Client: A histidine stands out on this target, a lipoyl-binding domain-containing protein from Betaproteobacteria. It lies on a short helix within reach of both antibody chains. I have two sequences, and I number each chain sequentially.

Target: MHDVTLDPHLWLTLEAGDQARLERWLVSEGDVVHAGELLAQARLVHQTVDIAAPHAGVIESILVAAGERIARGAVLAQIVPL

Starting antibody, heavy then light: VH: QVQLQETGGGLVQPGGSMKISCVTSGFTSKVSLSSWVRQSPGKGLEWVAEILQLGGKVTTYYAPSVKGRFTVSRDDSQNMVYLQMNNLRAEDTGIYYCAQRSLTMPGQFYWGQGTTVTVSS VL: DIVLTQTPLTLPVSPGQRATISCRASQSVKLGSTNYLNWYQQKPGQPPKLLVHAGSNLESGVPARFSGSGSGTDFTLTIHPVEPEDFATYYCQQYLVAPLTFGGGTKLEIK

Co-folded model of the target and the binder:
């Protein structure tokens, strides 16, 4: 099981009260993905940041929906190895 | 094929200054953390300095042993990371590696070959 | 600063045996479900080579005889079976908070 997260260092570019948001998903639960495949995009106040698969496998769950806020350390999705 | 190459090392006297550089190629992530890591002979790895630039905001970090003497910077238009080293001491002698880590692709950690800085009379 | 303590400092083993290297962090390196801890291999005259990221994820091209385990403050790199090319120095490294810190290293030596 591999967790998909935003790197905690991205929050160093944000001020207190700023938010990271899940902008969109490019994949769905049940999709097979490769390591490095673009899964989603997040909006930080200053720019859009790509979210890539940390490992090949199947998207088992999407835990943060498009439009929702991303908390520091939040698990966005989970990938199960084939 | 990501490549990092350090240049600018050499011999310098105590109290002197030196600027070392790291050029990157093939790195596709625009959101990365650039670091300088040094290794003195017979010793382990020591993190020295770190820079993140995103959306016009620059965040830098320094090891206590170099804070106030070293300045890290980057020029994304030239794919360059720099380390300005002032008031050099013998204990600053070592191999200096530049490293880049993607903040969007886990496991995307890249290291250069290193450049040697020798601080000696 | 998060201090990483590796044990042992030197680990003599014979090819074919199991090597176990420990890394203890002074504070948890876990955020959410993710452990922000890497393992590197370094041979003389070379830069460090990433073996394991996020505690347990093998890098592409790293042989399956390497494995990382542990969580929070206690981590282990296991090599089984040890091959002749595995004799090197191994470092753990945390990347949860700046400054990024390294363990002191474990030298894997032929017995």
């Amino acid at each position: 099981m591999h967790d998909v997260t935003l790197d905690p260092h991205l929050w160093l570019t944000l001020e207190a009260g700023d938010q990271a948001r899940l902008e969109r998903w490019l994949v769905s639960e049940g999709d097979v993905v490769h390591a490095g495949e673009l899964l989603a995009q997040a909006r930080l106040v200053h720019q859009t940041v790509d979210i890539a698969a940390p490992h090949a496998g199947v998207i088992e769950s999407i835990l943060v929906a498009a439009g929702e806020r991303i908390a520091r350390g939040a698990v966005l999705a989970q990938i199960v190895p084939l | 094929q990501v490549q990092l190459q350090e240049t600018g090392g050499g011999l310098v006297q105590p109290g002197g200054s030196m600027k070392i550089s790291c050029v990157t190629s093939g790195f596709t992530s625009k959101v990365s953390l650039s670091s300088w890591v040094r290794q003195s002979p017979g010793k382990g790895l020591e993190w020295v300095a770190e820079i993140l630039q995103l959306g016009g905001k620059v965040t830098t970090y320094y090891a206590p042993s170099v804070k106030g003497r070293f300045t890290v910077s980057r020029d994304d238009s030239q794919n360059m990371v720099y380390l300005q080293m002032n008031n050099l001491r013998a204990e600053d002698t070592g191999i200096y590696y530049c490293a880049q880590r993607s903040l969007t692709m886990p496991g995307q950690f890249y290291w250069g070959q290193g450049t040697t800085v020798t601080v000696s009379s | 600063d998060i201090v990483l303590t590796q044990t042992p400092l030197t680990l003599p083993v014979s090819p074919g045996q199991r090597a176990t290297i420990s890394c203890r962090a002074s504070q948890s390196v876990k955020l959410g479900s993710t452990n922000y801890l890497n393992w590197y291999q370094q041979k003389p005259g070379q830069p460090p080579k990433l073996l394991v990221h996020a505690g347990s994820n093998l890098e592409s091209g790293v042989p399956a005889r390497f494995s990382g385990s542990g969580s929070g403050t206690d981590f282990t790199l296991t090599i089984h079976p040890v091959e002749p090319e595995d004799f090197a120095t191994y470092y753990c490294q945390q990347y949860l908070v700046a400054p990024l810190t390294f363990g002191g290293g474990t030298k894997l030596e032929i017995k």

What holds them together at the outset?

Consultant: Every structure and every binding result we discuss is calculated by a model; none has been measured. In the starting pose the target's H9 meets heavy L33, L103 and R101, and R101 also forms a salt bridge with the target's D7. Heavy L52, L54 and K57 lie against T13, while heavy M105 and P106 cover G36, A52 and P54. On the light chain, L31, Y36 and L96 gather around P8, and S33 hydrogen-bonds to D3. This antibody is the first current lead.

Client: The first round makes two heavy-chain substitutions, L to H at position 54 in CDR-H2 and M to H at position 105 in CDR-H3. What happens?

Consultant: L54 rests on T13 and Q47, and M105 on G36 and A52. The pair is predicted to impair binding, so the lead stands. The model settles on no clear placement for either histidine. Perhaps a more polar ring suits these greasy contacts poorly, though the round can't say which change matters more.

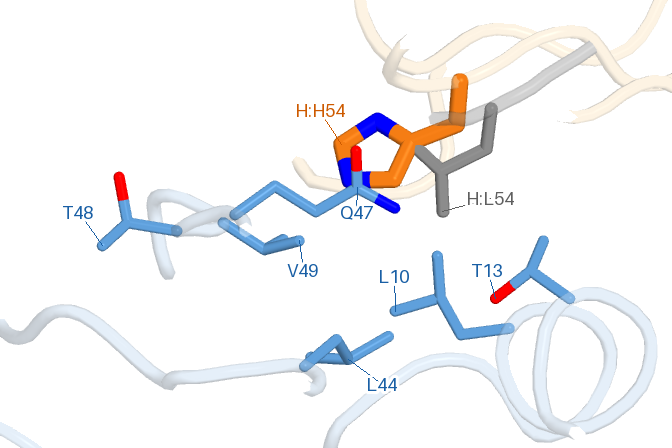
Heavy L54H, with the old side chain in gray, the new one in orange and target residues including T13, L44 and Q47 in blue. Only one of the repeated predictions is pictured each time, with dashes for its possible hydrogen bonds; only those that persist from model to model count as bonds in the text.

Client: Next come two light-chain substitutions: L to M at position 31 in CDR-L1 and H to V at position 53 in the framework.

Consultant: L31 touches P8, R72 and G73; H53 has no lasting contact with the target. The round is predicted to be neutral, and the lead is unchanged. M31 keeps R72 and G73 but leaves P8, and V53 touches nothing steadily. One greasy side chain replacing another at position 31 may explain the small effect.

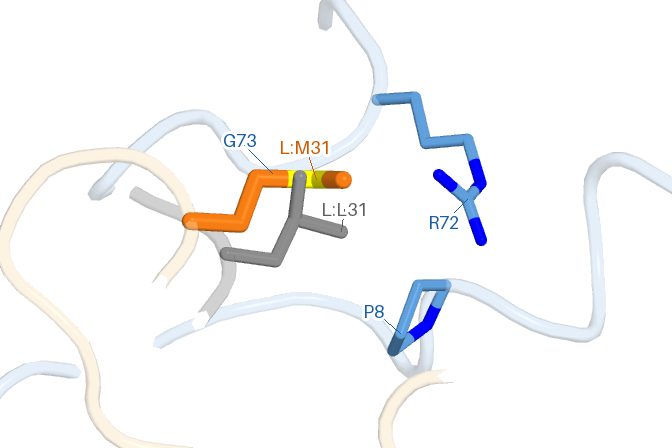
Light L31M beside the target's P8, R72 and G73.

Client: What about heavy G to D at position 55 in CDR-H2, with light S to T at position 33 in CDR-L1?

Consultant: G55 only grazes Q47, while S33 hydrogen-bonds to D3. Together the substitutions are predicted to be tolerated, without gain, and are not carried forward. D55 now reaches H46 and Q47, and T33 keeps the bond to D3, as its matching hydroxyl would suggest.

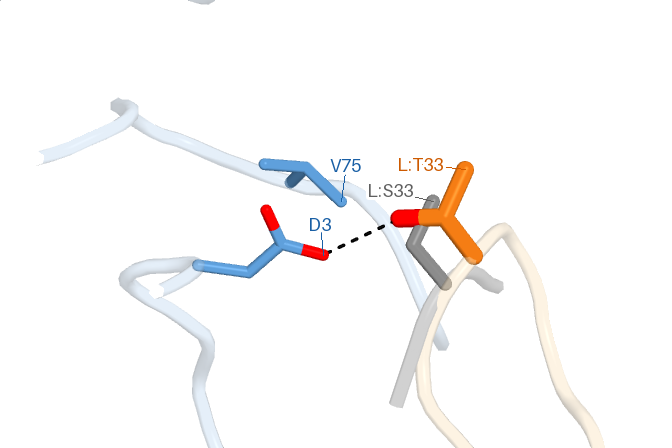
Light S33T near the target's D3 and V75.

Client: Now two more in CDR-L1: light G to N at position 32 and light Y to R at position 36.

Consultant: G32 lightly touches G73, and Y36 lies against P8. This round ranks worse, and the lead holds. Neither new side chain finds a dependable position. Arginine's charge may be a poor replacement for an aromatic ring at P8, but N32 changed too.

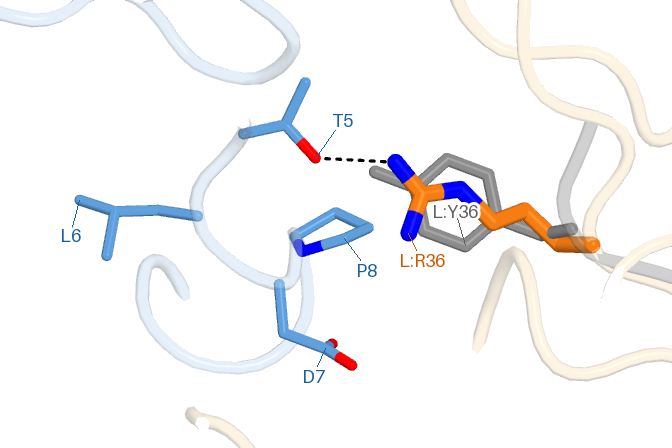
Light Y36R near the target's P8, D7, L6 and T5.

Client: Heavy K to Y at position 57 in CDR-H2, then, paired with light L to V at position 100 in CDR-L3?

Consultant: K57 sits on T13; L100 just brushes H9. The pair is predicted to make little difference, so neither is kept. Y57 moves from T13 to H46, and V100 still brushes H9. One contact is exchanged for another at position 57, which may be why the prediction hardly shifts.

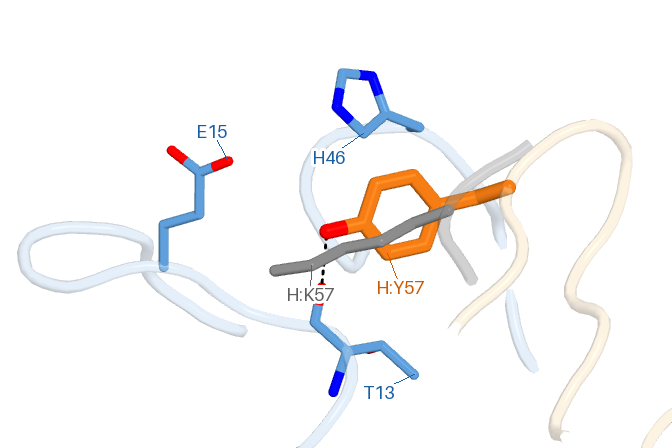
Heavy K57Y near the target's T13, E15 and H46, with the old binder laid onto the new pose.

Client: Another round takes heavy M105 to E and light Y36 to F.

Consultant: M105 covers G36 and A52, and Y36 covers P8. The combination is predicted to be damaging, leaving the lead as it was. Neither replacement is placed with confidence. A charged glutamate probably fits poorly where methionine made nonpolar contacts; the effect of losing the tyrosine's hydroxyl can't be separated out.

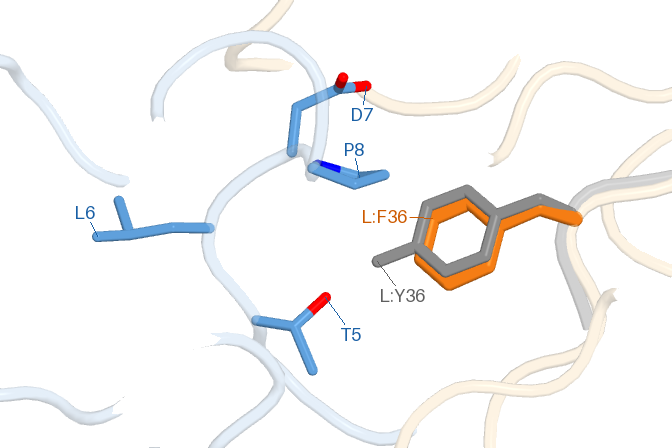
Light Y36F near the target's P8, D7, L6 and T5.

Client: Suppose light L31 becomes Y while light S33 becomes T.

Consultant: L31 touches P8, R72 and G73, and S33 bonds to D3. The round ranks worse and is set aside. Yet Y31 keeps all three neighbors and adds a hydrogen bond to the backbone of G73, while T33 keeps its bond to D3. The contacts don't account for the result.

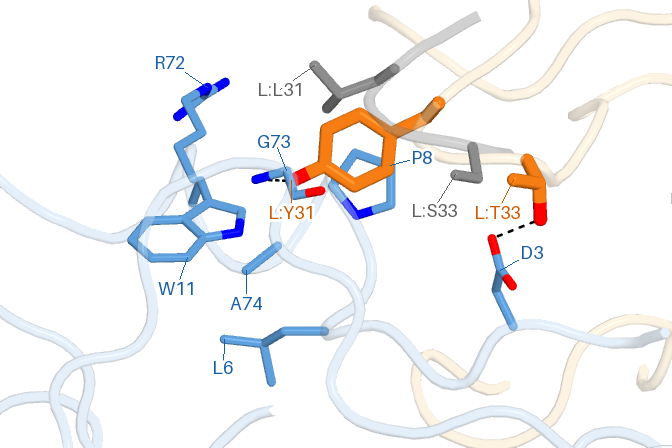
Light L31Y and S33T among target residues including D3, P8, R72 and G73.

Client: And two neighbors in CDR-H3, heavy T to I at position 104 and heavy M to L at position 105?

Consultant: T104 lies on D50 and shares a backbone hydrogen bond with A52; M105 covers G36 and A52. The prediction is essentially level, so the lead stays. I104 shifts to A52 without that bond, and L105 makes only light contact from G36 to P54. Both newcomers are nonpolar, which may be why this patch accepts them.

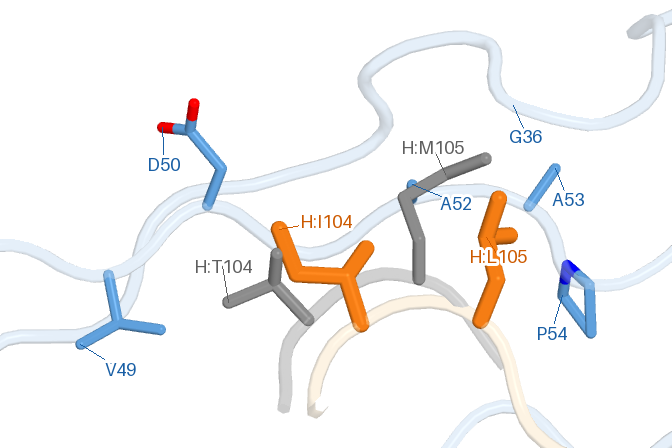
Heavy T104I and M105L near the target's G36, D50, A52 and P54.

Client: The next round changes heavy L to M at position 33 in CDR-H1 and heavy K57 to R.

Consultant: L33 touches H9, and K57 touches T13. The pair is predicted to improve binding, and both substitutions enter the current lead. M33 stays on H9. R57 hydrogen-bonds to the backbone of T13 and forms salt bridges with E15 and D18. Opposite charges make R57 the likelier contributor, though M33 arrived with it.

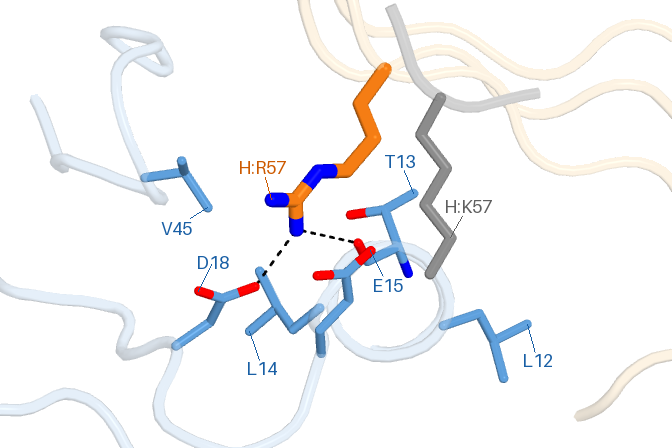
Heavy K57R near the target's T13, E15 and D18.

Client: From that lead, heavy L54 goes to F and light L to F at position 96 in CDR-L3.

Consultant: L54 now touches T13, L44 and Q47; L96 sits on P8. The two phenylalanines rank worse, and neither is kept. F54 holds those contacts and adds V49, and F96 remains on P8. Nothing in the contacts clearly explains the drop.

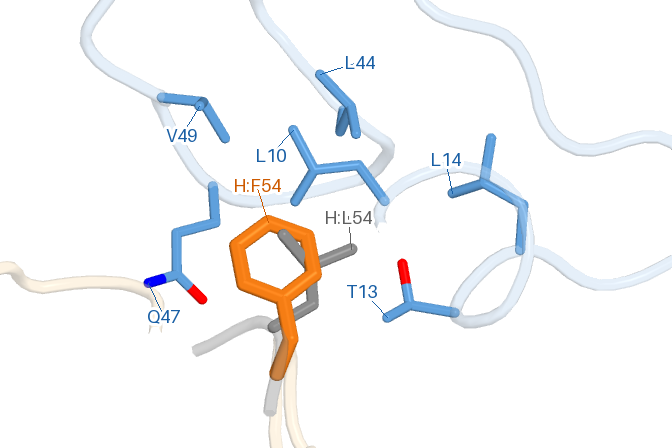
Heavy L54F among target residues including T13, L44, Q47 and V49.

Client: What if heavy L to D at position 52 in CDR-H2 joins light Y36 to F?

Consultant: L52 is surrounded by H9, L12 and T13, with Y36 on P8. The round is predicted to impair binding, so the lead is unchanged. D52 merely brushes H9, whereas F36 still covers P8. A small charged side chain replacing a greasy one at position 52 is a plausible cause, not an isolated one.

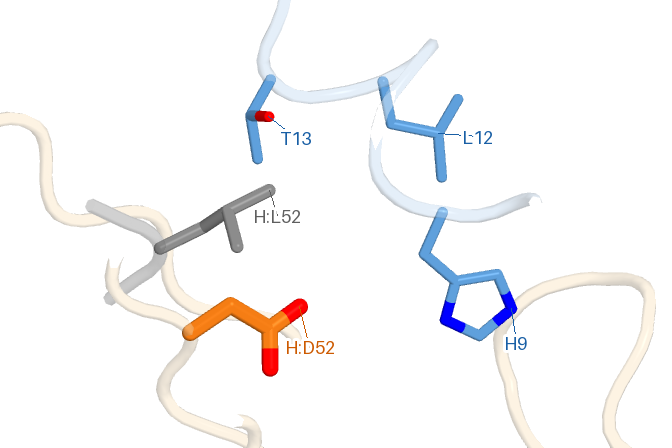
Heavy L52D beside the target's H9, L12 and T13.

Client: Now heavy R57 to G, together with light L96 to Y.

Consultant: R57 holds the T13 backbone and pairs with E15 and D18; L96 lies on P8. The combination is predicted to be severely damaging and is dropped. G57 scarcely meets Q47, and Y96 only skims P8. Glycine has no charge to offer the two acids, but the change at position 96 may contribute as well.

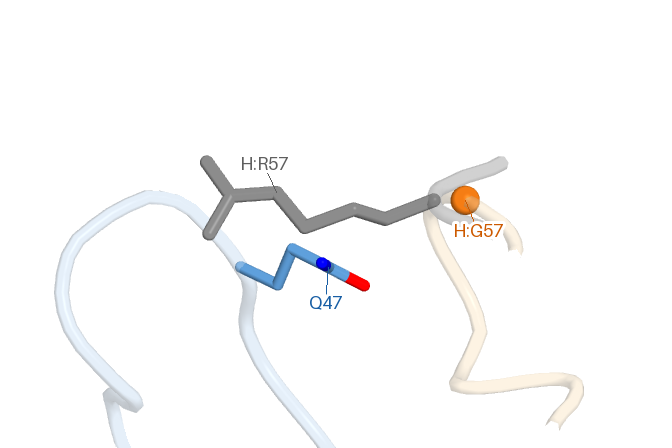
Heavy R57G near the target's Q47, with the old binder laid onto the new pose.

Client: Heavy L to D at position 103 in CDR-H3, with light A to S at position 98 in CDR-L3?

Consultant: L103 packs against D7 and L10; A98 grazes H9 and L12. The round is predicted to be about even, and the lead remains. D103 drifts to a faint contact with V49 and D50, while S98 hydrogen-bonds to H9. That new polar contact may offset what the leucine gave up.

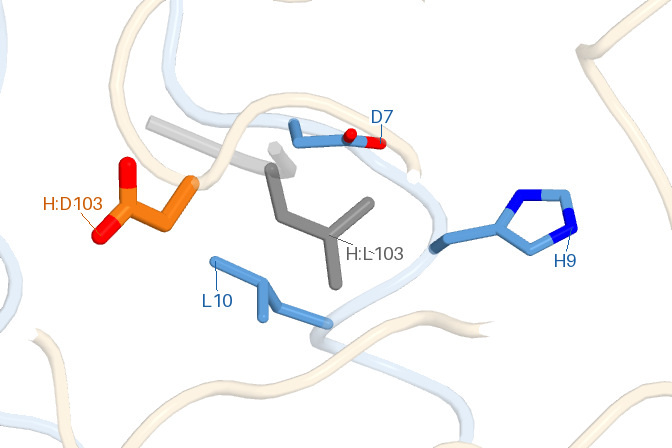
Heavy L103D near the target's D7, H9 and L10.

Client: Two nonpolar replacements follow, heavy L52 to F and heavy T104 to V.

Consultant: L52 touches H9, L12 and T13, and T104 touches D50. Binding is predicted to stay roughly where it was, so neither enters the lead. F52 keeps T13 and picks up L10; V104 turns to L6 and V49. Greasy side chains with greasy neighbors may explain the tolerance.

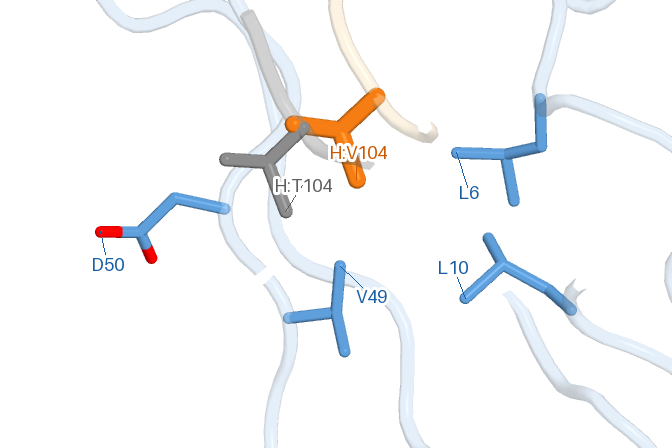
Heavy T104V near the target's L6, V49 and D50.

Client: Let's take heavy R57 to K alongside light L96 to H.

Consultant: R57 serves T13, E15 and D18, and L96 serves P8. This pair ranks far worse, and the lead holds. K57 touches only T13, and H96 barely reaches P8 and H9. Lysine is also positive, but in this pose it makes no salt bridge. The more polar H96 could share the blame.

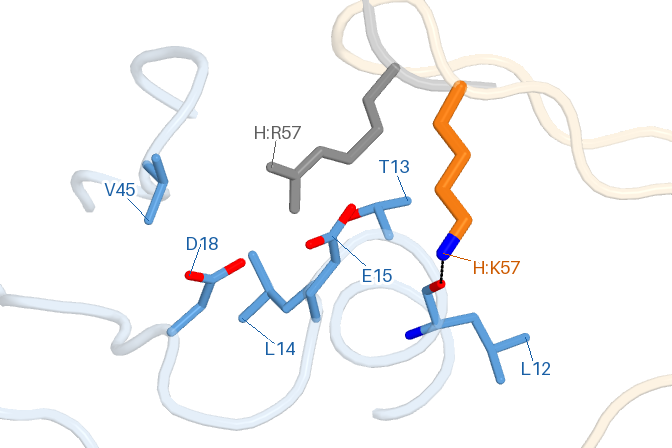
Heavy R57K near the target's T13, E15 and D18.

Client: And heavy R57 to G with heavy R to W at position 101 in CDR-H3?

Consultant: R57 has the partners just described; R101 bridges to D7 and hydrogen-bonds to H9. Removing both arginines is predicted to be severely damaging, so both stay. Neither G57 nor W101 finds a steady partner. The loss of positive charge facing D7, E15 and D18 is the likely reason, with the shares unknown.

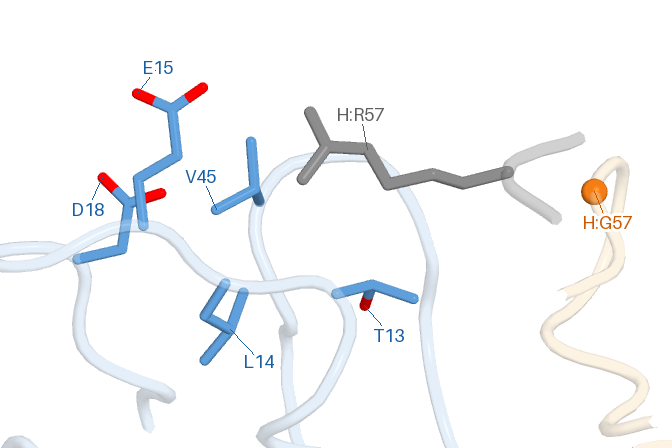
Heavy R57G near the target's T13, E15 and D18.

Client: Next, heavy P to G at position 106 in CDR-H3 and light L31 to Y.

Consultant: P106 rests on P54; L31 touches P8, R72 and G73. The round is predicted to be advantageous, and both substitutions join the lead. G106 loses its contact, and Y31 keeps only P8, while the unchanged light S33 gains H2 and a hydrogen bond to the D3 backbone. The contacts don't show which substitution helps, and Y31 ranked worse in earlier company.

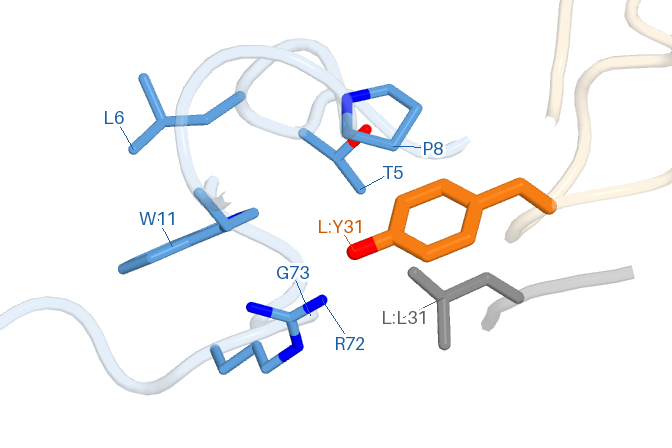
Light L31Y among target residues including P8, R72 and G73.

Client: Then heavy G106 returns to P, and light P at position 99 in CDR-L3 becomes R.

Consultant: Neither G106 nor P99 has a steady partner on the target. The pair ranks better and becomes the current lead. P106 is back on P54, while R99 touches nothing lasting. Renewed nonpolar contact may help, but R99's share is unresolved.

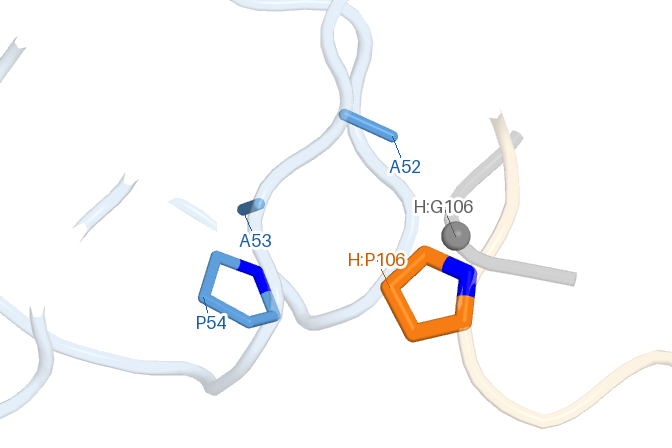
Heavy G106P near the target's A52, A53 and P54.

Client: That was the last round. Where do we finish?

Consultant: The last lead is the overall best and is predicted to bind far better than the start. It differs by heavy L33M and K57R and light L31Y and P99R.

Final antibody, heavy then light: VH: QVQLQETGGGLVQPGGSMKISCVTSGFTSKVSMSSWVRQSPGKGLEWVAEILQLGGRVTTYYAPSVKGRFTVSRDDSQNMVYLQMNNLRAEDTGIYYCAQRSLTMPGQFYWGQGTTVTVSS VL: DIVLTQTPLTLPVSPGQRATISCRASQSVKYGSTNYLNWYQQKPGQPPKLLVHAGSNLESGVPARFSGSGSGTDFTLTIHPVEPEDFATYYCQQYLVARLTFGGGTKLEIK

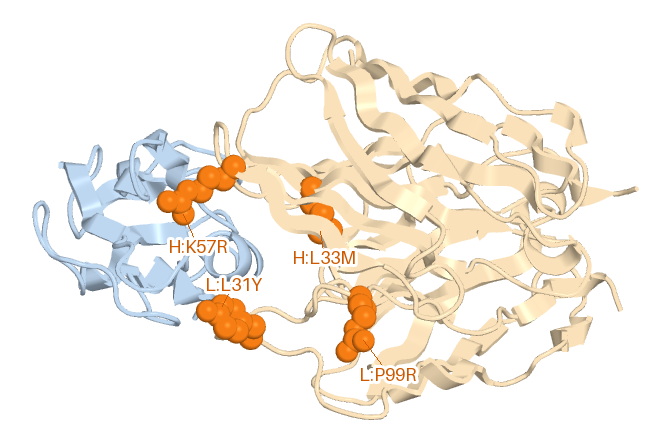
The whole final complex, with the target pale blue, the binder pale orange and the side chains that differ from the start as orange spheres.

Client: So what does this target want from a binder?

Consultant: The predictions favor positive charge facing its acids. Heavy R57 reaches D18 and the T13 backbone in the final pose, and heavy R101 meets D7 and H9. Rounds that removed R57 ranked far worse, though always with a second change; R101 was only ever replaced alongside R57.

Around H9, L12 and T13, they favor greasy side chains: heavy M33, L52 and L54. At 52, phenylalanine came through level while aspartate sat in a losing pair. At 54, both histidine and phenylalanine did, so greasiness alone may not be enough. Heavy 105 looks similar: leucine passed, but histidine and glutamate belonged to rounds that ranked worse. Heavy 104 accepts nonpolar replacements, and even L103 to D came out level in its pair, so that leucine looks less critical than its contacts suggest.

On the light chain, P8 is best served by keeping L96 and Y36. Every replacement tried at either position fell in a losing round, never alone. S33 is a sound polar partner for D3, and threonine keeps that bond. Y31 depends on its surroundings, while the value of P106 and R99 remains open.

Above all, avoid giving up the heavy-chain arginines, or putting charge where the binder's greasy side chains meet H9, T13 and G36.